Substitutions in a minibinder against a DUF4157 domain-containing protein

The target is a DUF4157 domain-containing protein from Bacteroidota.

Target sequence: MRFKGFLLNIPSLWVDGMALFPFILSRRKTPSRYFLNHERIHLKQQLELGLVIFYVWYFVEYLIRLAQYRKHYLAYLHISFEKEAYTHERDLGYLRKRRFCAWWKYL

Starting binder sequence: QNYPPHELGSPYYNPELARAYEERSNELFKEVKKRVKKLGLSESEIKKKAKQAYKDEYEEKGYKPISEKDLNNIANEVVMELEEEKEDAQ

Computed backbone of the complex, before any changes:
Amino acid sequence: MRFKGFLLNIPSLWVDGMALFPFILSRRKTPSRYFLNHERIHLKQQLELGLVIFYVWYFVEYLIRLAQYRKHYLAYLHISFEKEAYTHERDLGYLRKRRFCAWWKYL
Amino acid sequence: QNYPPHELGSPYYNPELARAYEERSNELFKEVKKRVKKLGLSESEIKKKAKQAYKDEYEEKGYKPISEKDLNNIANEVVMELEEEKEDAQ
Repeated sequence: MRFKGFLLNIPSLWVDGMALFPFILSRRKTPSRYFLNHERIHLKQQLELGLVIFYVWYFVEYLIRLAQYRKHYLAYLHISFEKEAYTHERDLGYLRKRRFCAWWKYL
Repeated sequence: QNYPPHELGSPYYNPELARAYEERSNELFKEVKKRVKKLGLSESEIKKKAKQAYKDEYEEKGYKPISEKDLNNIANEVVMELEEEKEDAQ
């Protein structure tokens, strides 16, 4: 059985969305199917690493990419977790075929 | 080709219009899925109904006709989500 997460609508959220296993936090009341797929990829990543290790790795990688690209948005887009999620967000069947720790390929 | 004002790269691009278009697109998908789910149709009937609902909406609103490629993708997405809902209910 595939875990899809629990959707929470938080209109005051400082970002459009974020994944905090087992929750998907959305600023929008009716998020798109692509947004949900994107955040569900993050839920899988968090399940694989554990929530704490995921965010520590996320932040460390962000700092590395920030040093490389010198721009916040470019650094964000080049984080391995985000590369995986954006590459596959429009493929609603991706999570059925996703291999364990697939984000590793995007380093 | 005419570029809708909500598309990035259009000379008439408008971020508020882009957001409104996205929200409306999300609503249409959910409406079509809900409608088709109530009917208890086979997979091929679901695809046919979903495609027709999208064609009707685009024609009613005067949008540029939706491509057959996009219709097929949307129809497949509707079937996929309905199958996942059935699996989750078991």

All structures and binding changes here are computed predictions rather than measurements.

Problem: The binder's Glu23, in helix 1, forms a salt bridge with target Arg28, and its Glu84, in helix 3, pairs with target Lys4 and Arg96. Is Glu23Arg + Glu84Tyr neutral for binding?

Solution: No, it is predicted to be very detrimental. The binder has no reliable placement, perhaps because two acids facing positive residues are lost and Arg23 adds a like charge.

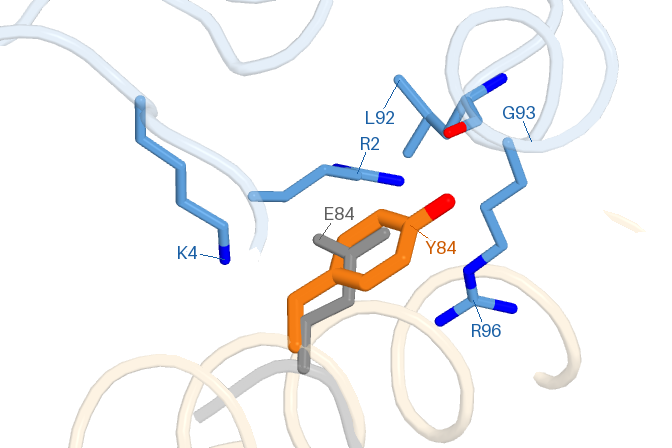
Glu84Tyr overlaid on the parent pose, with the old side chain gray, the new one orange and target residues including Lys4 and Arg96 blue. Here and below, any dashes link polar atoms that lie close in one sampled model; some don't hold up in repeat predictions, and the text doesn't count them.

Problem: What is the expected outcome of Glu84Gln alone, at the acid bridging target Lys4 and Arg96?

Solution: Probably much weaker binding, with no clear pose. Glutamine keeps the shape but drops the charge, suggesting that this parent sequence depends on those salt bridges.

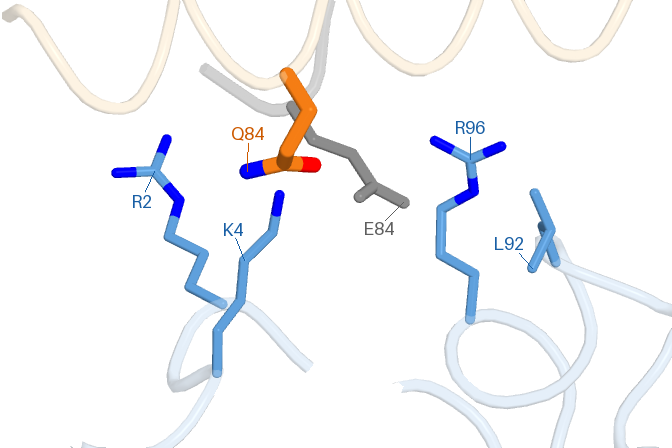
Glu84Gln beside target Arg2, Lys4, Leu92 and Arg96.

Problem: Binder Glu22 grazes target Arg28, Asn26 rests on target Ser32, and Glu77 pairs with target Arg33 while contacting Tyr34 and Leu92. Is Glu22Lys + Asn26Glu + Glu77Asp likely to hurt the interaction?

Solution: Yes, predicted binding falls sharply. Without a dependable structure, the loss cannot be traced to any one substitution.

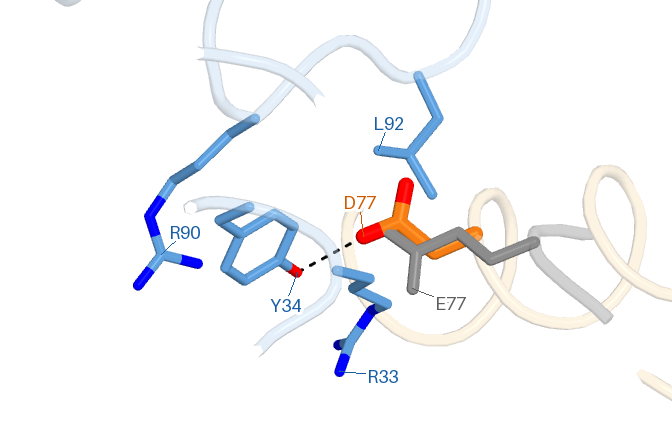
Glu77Asp beside target Arg33, Tyr34 and Leu92.

Problem: Binder Asn73, in helix 3, has no steady target contact. Does Asn73Lys improve binding?

Solution: Yes, in the prediction, and this becomes the parent sequence. Lys73 hydrogen-bonds to target Tyr34 and the backbone of Arg90, probably thanks to its longer reach. The pose shifts, and binder Arg19 stops packing against target Arg28.

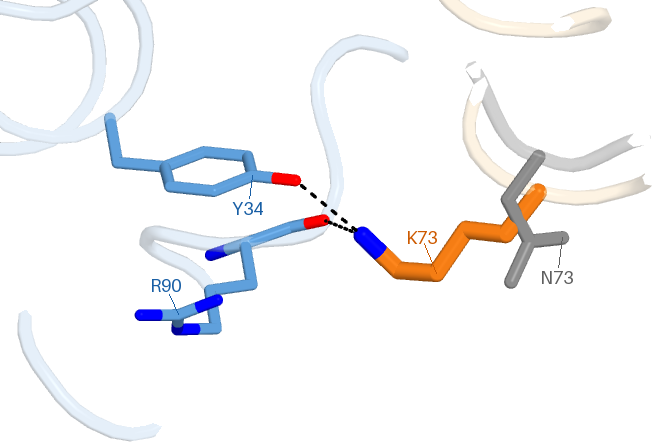
Asn73Lys beside target Tyr34 and Arg90.

Problem: Binder Glu77 engages target Arg33, Tyr34 and Leu92, while Met80, a turn along, lies against target Leu92, Gly93 and Arg96. Is Glu77Asp + Met80Ile a neutral change?

Solution: No, it is predicted to be beneficial, and both substitutions are kept. Asp77 retains the salt bridge to target Arg33 and the hydrogen bond to Tyr34, while Ile80 packs only against target Leu92. Binder Asn26 gains contact with target Thr30 and Pro31, and binder Glu27 with Thr30. The shorter side chains may together let helix 1 settle closer.

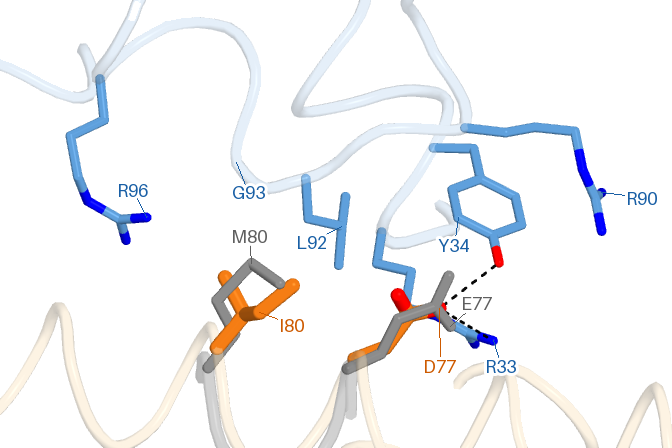
Glu77Asp + Met80Ile beside target Arg33, Tyr34, Leu92 and Arg96.

Problem: Binder Asp77 now holds target Arg33 and Tyr34, and shares target Leu92 with Ile80. What should we expect from Asp77Tyr + Ile80Gly?

Solution: Greatly diminished binding is predicted, with no convincing pose. Tyrosine cannot form the salt bridge, and glycine gives up packing and tends to loosen helices, so either could be responsible.

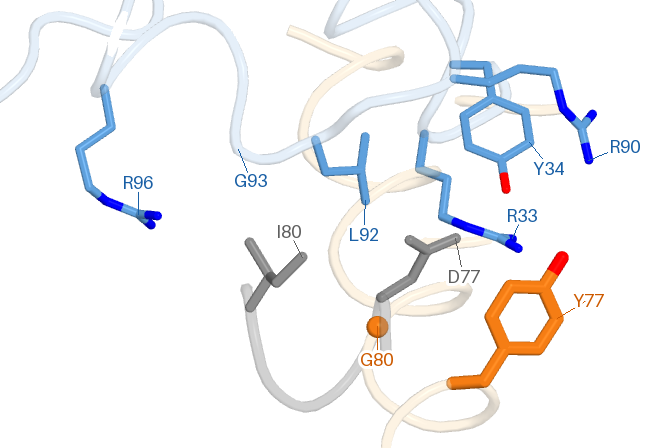
Asp77Tyr + Ile80Gly overlaid on the parent pose, near target Arg33, Tyr34 and Leu92.

Problem: Binder Glu22, Asp77 and Asp88 form salt bridges with target Arg28, Arg33 and Lys4, respectively. Could you say whether Glu22Gln + Asp77Gly + Asp88Gln is likely to hurt?

Solution: Yes, it is expected to hurt badly. The docking becomes uncertain, plausibly because three acids facing a positive surface vanish at once.

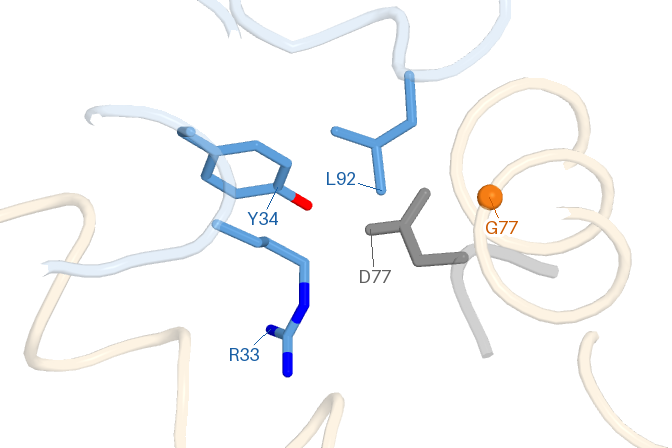
Asp77Gly beside target Arg33, Tyr34 and Leu92.

Problem: Binder Asn26 contacts target Thr30, Pro31 and Ser32, Phe29 leans on target Arg33, and Lys73 bonds to the backbone of target Arg90. Does Asn26Thr + Phe29Asn + Lys73Tyr improve binding?

Solution: No, modelled binding is far worse, and no trustworthy complex emerges. Disturbing contacts on both helices may be the cause, though this round cannot separate their contributions.

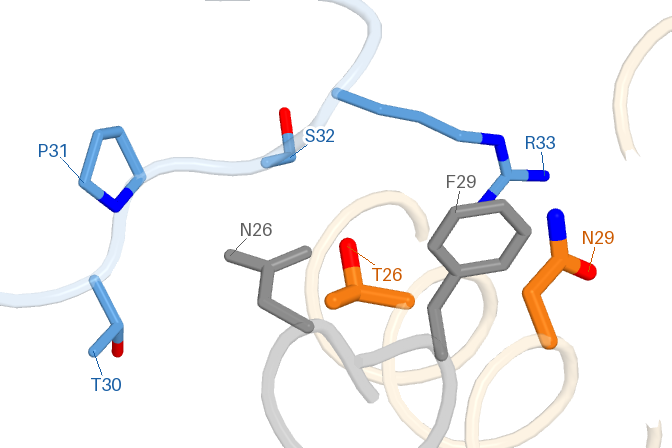
Asn26Thr + Phe29Asn beside target Thr30, Pro31, Ser32 and Arg33.

Problem: Is Lys73Arg, at the binder lysine that hydrogen-bonds to the backbone of target Arg90, neutral as far as binding goes?

Solution: No, it is predicted to be detrimental. Arg73 hydrogen-bonds to target Tyr34, but its broad charged group sits close to target Arg33 and Arg90. Repulsion probably outweighs the bond.

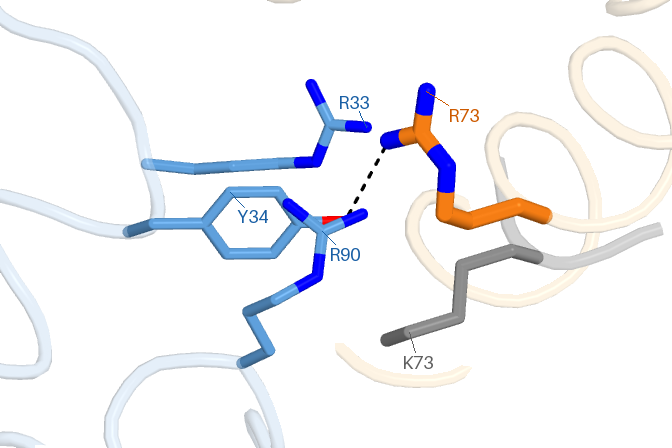
Lys73Arg beside target Arg33, Tyr34 and Arg90.

Problem: Binder Glu16, in helix 1, makes no lasting contact, Ile80 touches target Leu92, and Asp88 pairs with target Lys4. What is the expected outcome of Glu16Pro + Ile80Asp + Asp88Lys?

Solution: Probably far weaker binding, with the pose unresolved. Each substitution could contribute: proline strains a helix, aspartate puts charge against a leucine, and lysine faces another lysine.

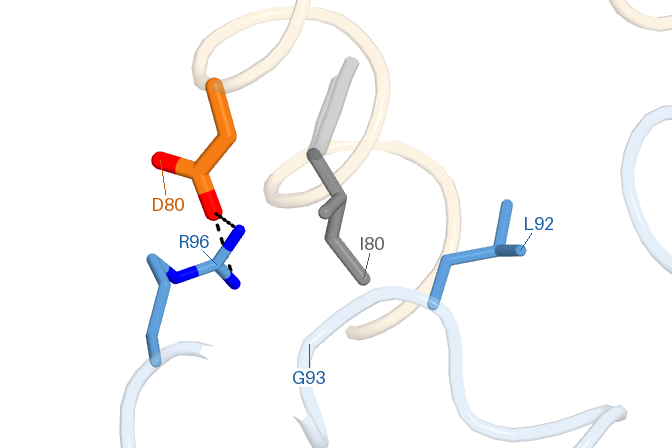
Ile80Asp beside target Leu92, Gly93 and Arg96.

Problem: Binder Lys73 reaches the backbone of target Arg90, and Asp77 contacts target Arg33, Tyr34 and Leu92. Would Lys73Tyr + Asp77Glu harm the interaction?

Solution: Yes, severely, according to the prediction, which gives no reliable pose. Glutamate served at position 77 in earlier parents, so the bulky Tyr73 is the likelier cause, although it is not tested alone.

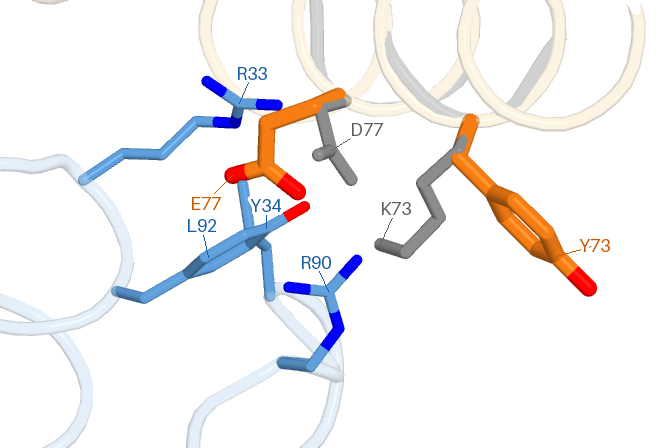
Lys73Tyr + Asp77Glu overlaid on the parent pose, near target Arg33, Tyr34 and Arg90.

Problem: Binder Glu22 pairs with target Arg28, and Lys73 bonds to the backbone of target Arg90. Does Glu22Tyr + Lys73Trp improve binding?

Solution: No, computed binding is much worse, and the binder's position is uncertain. Two large rings may be poor replacements for flexible, charged side chains at these polar sites.

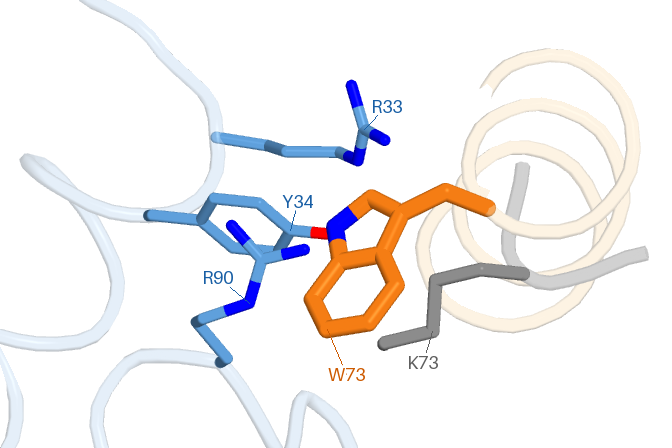
Lys73Trp overlaid on the parent pose, near target Arg33, Tyr34 and Arg90.

Problem: In the binder's helix 1, Glu23 only brushes target Arg28, and Glu27 rests on target Thr30. Is Glu23Leu + Glu27Arg neutral?

Solution: No, it is predicted to be highly detrimental, leaving no settled pose. Such light contacts do not explain so large a loss, though the helix's overall negative charge may matter near the target's arginines.

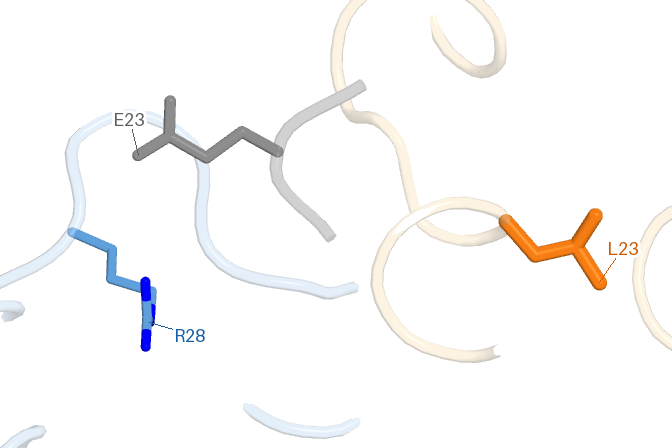
Glu23Leu overlaid on the parent pose, near target Arg28.

Problem: Binder Arg19 lies near the like charge of target Arg28, Asp77 holds target Arg33 and Tyr34, and Glu81 touches target Leu92. What is expected of Arg19Met + Asp77Pro + Glu81Asp?

Solution: A steep drop in predicted binding, without a credible complex. Proline removes a salt bridge and probably distorts helix 3, which could swamp any relief from removing Arg19.

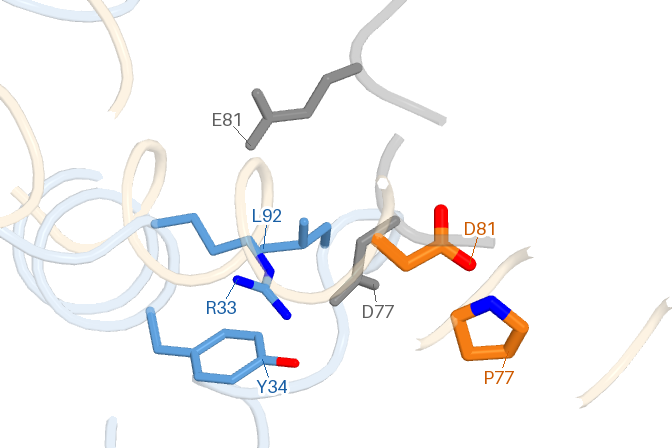
Asp77Pro + Glu81Asp overlaid on the parent pose, near target Arg33, Tyr34 and Leu92.

Problem: Binder Lys73 bonds to the backbone of target Arg90, and Glu84 bridges target Lys4 and Arg96. Is Lys73Met + Glu84Ala likely to hurt?

Solution: Yes, modelled binding weakens. Met73 only skims target Arg33, Tyr34 and Arg90, and Ala84 packs against target Arg96. Binder Asp88 loses its salt bridge to target Lys4. New hydrogen bonds from binder Glu23 to target Thr30 apparently do not repay the lost polar contacts.

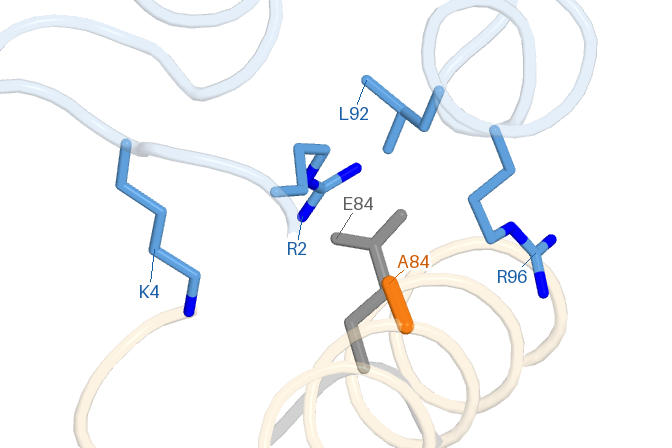
Glu84Ala beside target Arg2, Lys4, Leu92 and Arg96.

Problem: Binder Ile74 grazes target Arg33, Asp77 contacts target Arg33, Tyr34 and Leu92, and Glu84 pairs with target Lys4 and Arg96. Does Ile74Leu + Asp77Glu + Glu84Leu improve binding?

Solution: Yes, it is predicted to, and all three join the parent sequence. Leu74 remains marginal, Glu77 keeps the salt bridge and hydrogen bond, and Leu84 lies against target Arg2 and Arg96. The pose shifts: binder Glu22 and Ser25 gain hydrogen bonds to target Ser32 and Arg33, respectively, while binder Asn26 leaves target Thr30 and Pro31. In this arrangement, packing along the arginine side chains may replace the salt bridges at position 84, but no single substitution can take the credit.

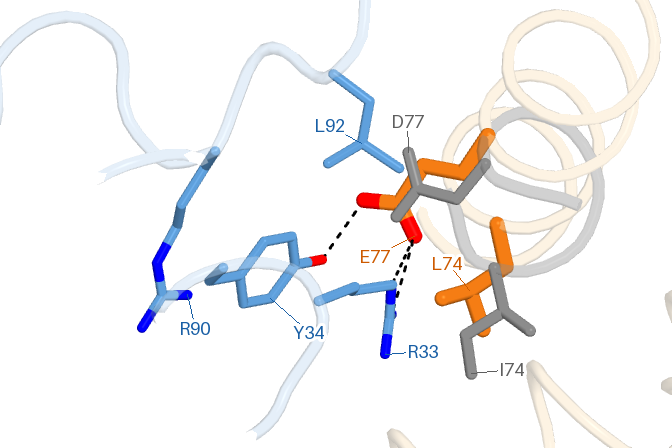
Ile74Leu + Asp77Glu beside target Arg33, Tyr34 and Leu92.

Problem: Leu8, in a binder loop, packs against the target's Leu77, and binder Leu74 just reaches target Arg33. Is Leu8Phe + Leu74Lys a neutral change?

Solution: No, the computed effect is detrimental. Phe8 makes no steady contact, and Lys74 brings a positive charge close to target Arg33, where it is probably repelled.

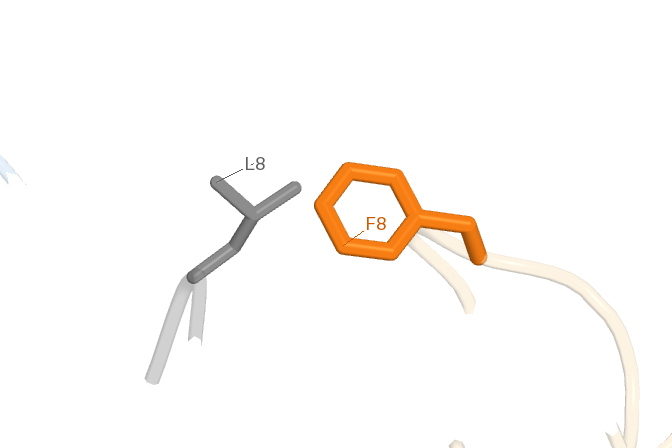
Leu8Phe with the parent overlaid on the new pose and no target residue close enough to draw.

Problem: What is the expected outcome of Leu8Met alone, at the loop residue touching target Leu77?

Solution: Probably unchanged binding, and the parent sequence stays. Met8 also loses the contact, suggesting that it matters little and that Lys74 is the likelier liability in the previous round.

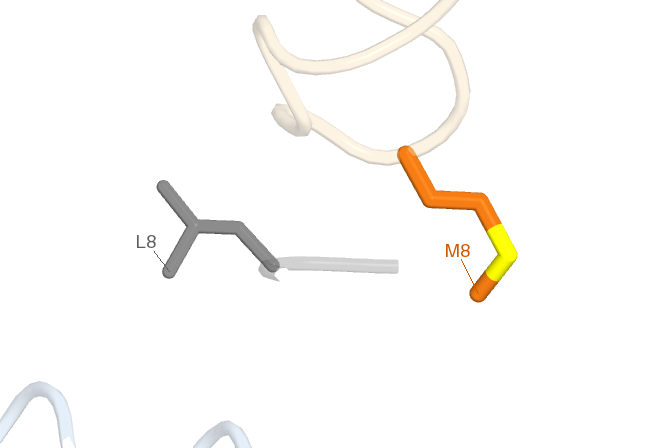
Leu8Met with the parent overlaid on the new pose and no target residue within drawing range.

Problem: In the binder's N-terminal loop, Asn2 bonds backbone to backbone with target Gly17 and touches Phe35 and His38. Binder Tyr3 rests on target Tyr76, its backbone bonding to target Tyr86. Is Asn2Arg + Tyr3Trp likely to hurt?

Solution: No, predicted binding stays about the same, and neither is kept. Arg2 of the binder adds a salt bridge to target Glu89, packing against Tyr86 and backbone hydrogen bonds to Asp16 and Glu39. Trp3 adds packing against target Trp14 and Val15. The contacts do not explain why these additions bring no gain.

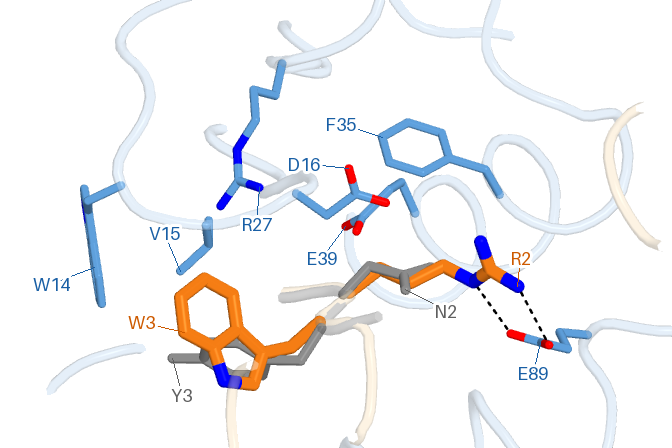
Asn2Arg + Tyr3Trp beside target Trp14, Val15, Asp16, Phe35, Glu39 and Glu89.

The best design carries Asn73Lys + Ile74Leu + Met80Ile + Glu84Leu, with position 77 back at glutamate. It has a confidently modelled interface and is predicted to bind far better than the start.

Final binder sequence: QNYPPHELGSPYYNPELARAYEERSNELFKEVKKRVKKLGLSESEIKKKAKQAYKDEYEEKGYKPISEKDLNKLANEVVIELELEKEDAQ

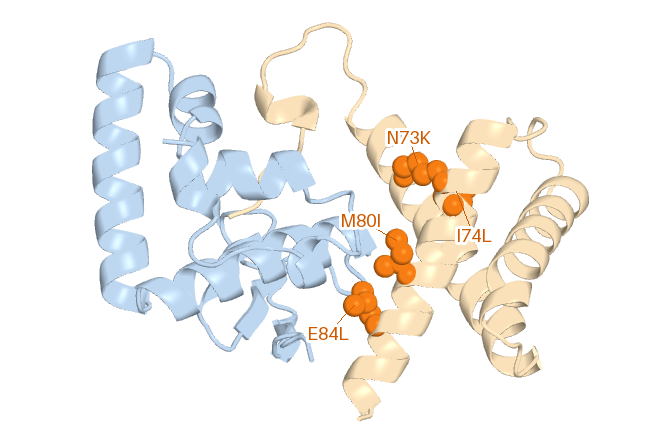
The final complex, with the target pale blue, the binder pale orange and side chains that differ from the start as orange spheres.

The predictions favor a helix 3 that presents lysine at 73 toward target Tyr34, glutamate or aspartate at 77 toward target Arg33 and Tyr34, and a hydrophobic side chain such as isoleucine at 80 against target Leu92. Position 84 depends on context: glutamate suits the earlier poses, while leucine suits the final one, where binder Glu81 and Asp88 pair with target Arg2, and binder Glu83 and Glu87 with target Arg96.

On helix 1, the favored design has polar side chains at 22, 25 and 26 to meet target Ser32 and Arg33, and Phe29 to cover target Arg33 and Leu92. The binder's first three residues add backbone hydrogen bonds and packing, with no predicted gain from enlarging positions 2 and 3. The predictions disfavor arginine at 73. On the less direct evidence of combined substitutions, they also disfavor aromatic rings at 73, lysine at 74, losing the acid at 77, glycine or aspartate at 80, and stripping negative charge from helix 1.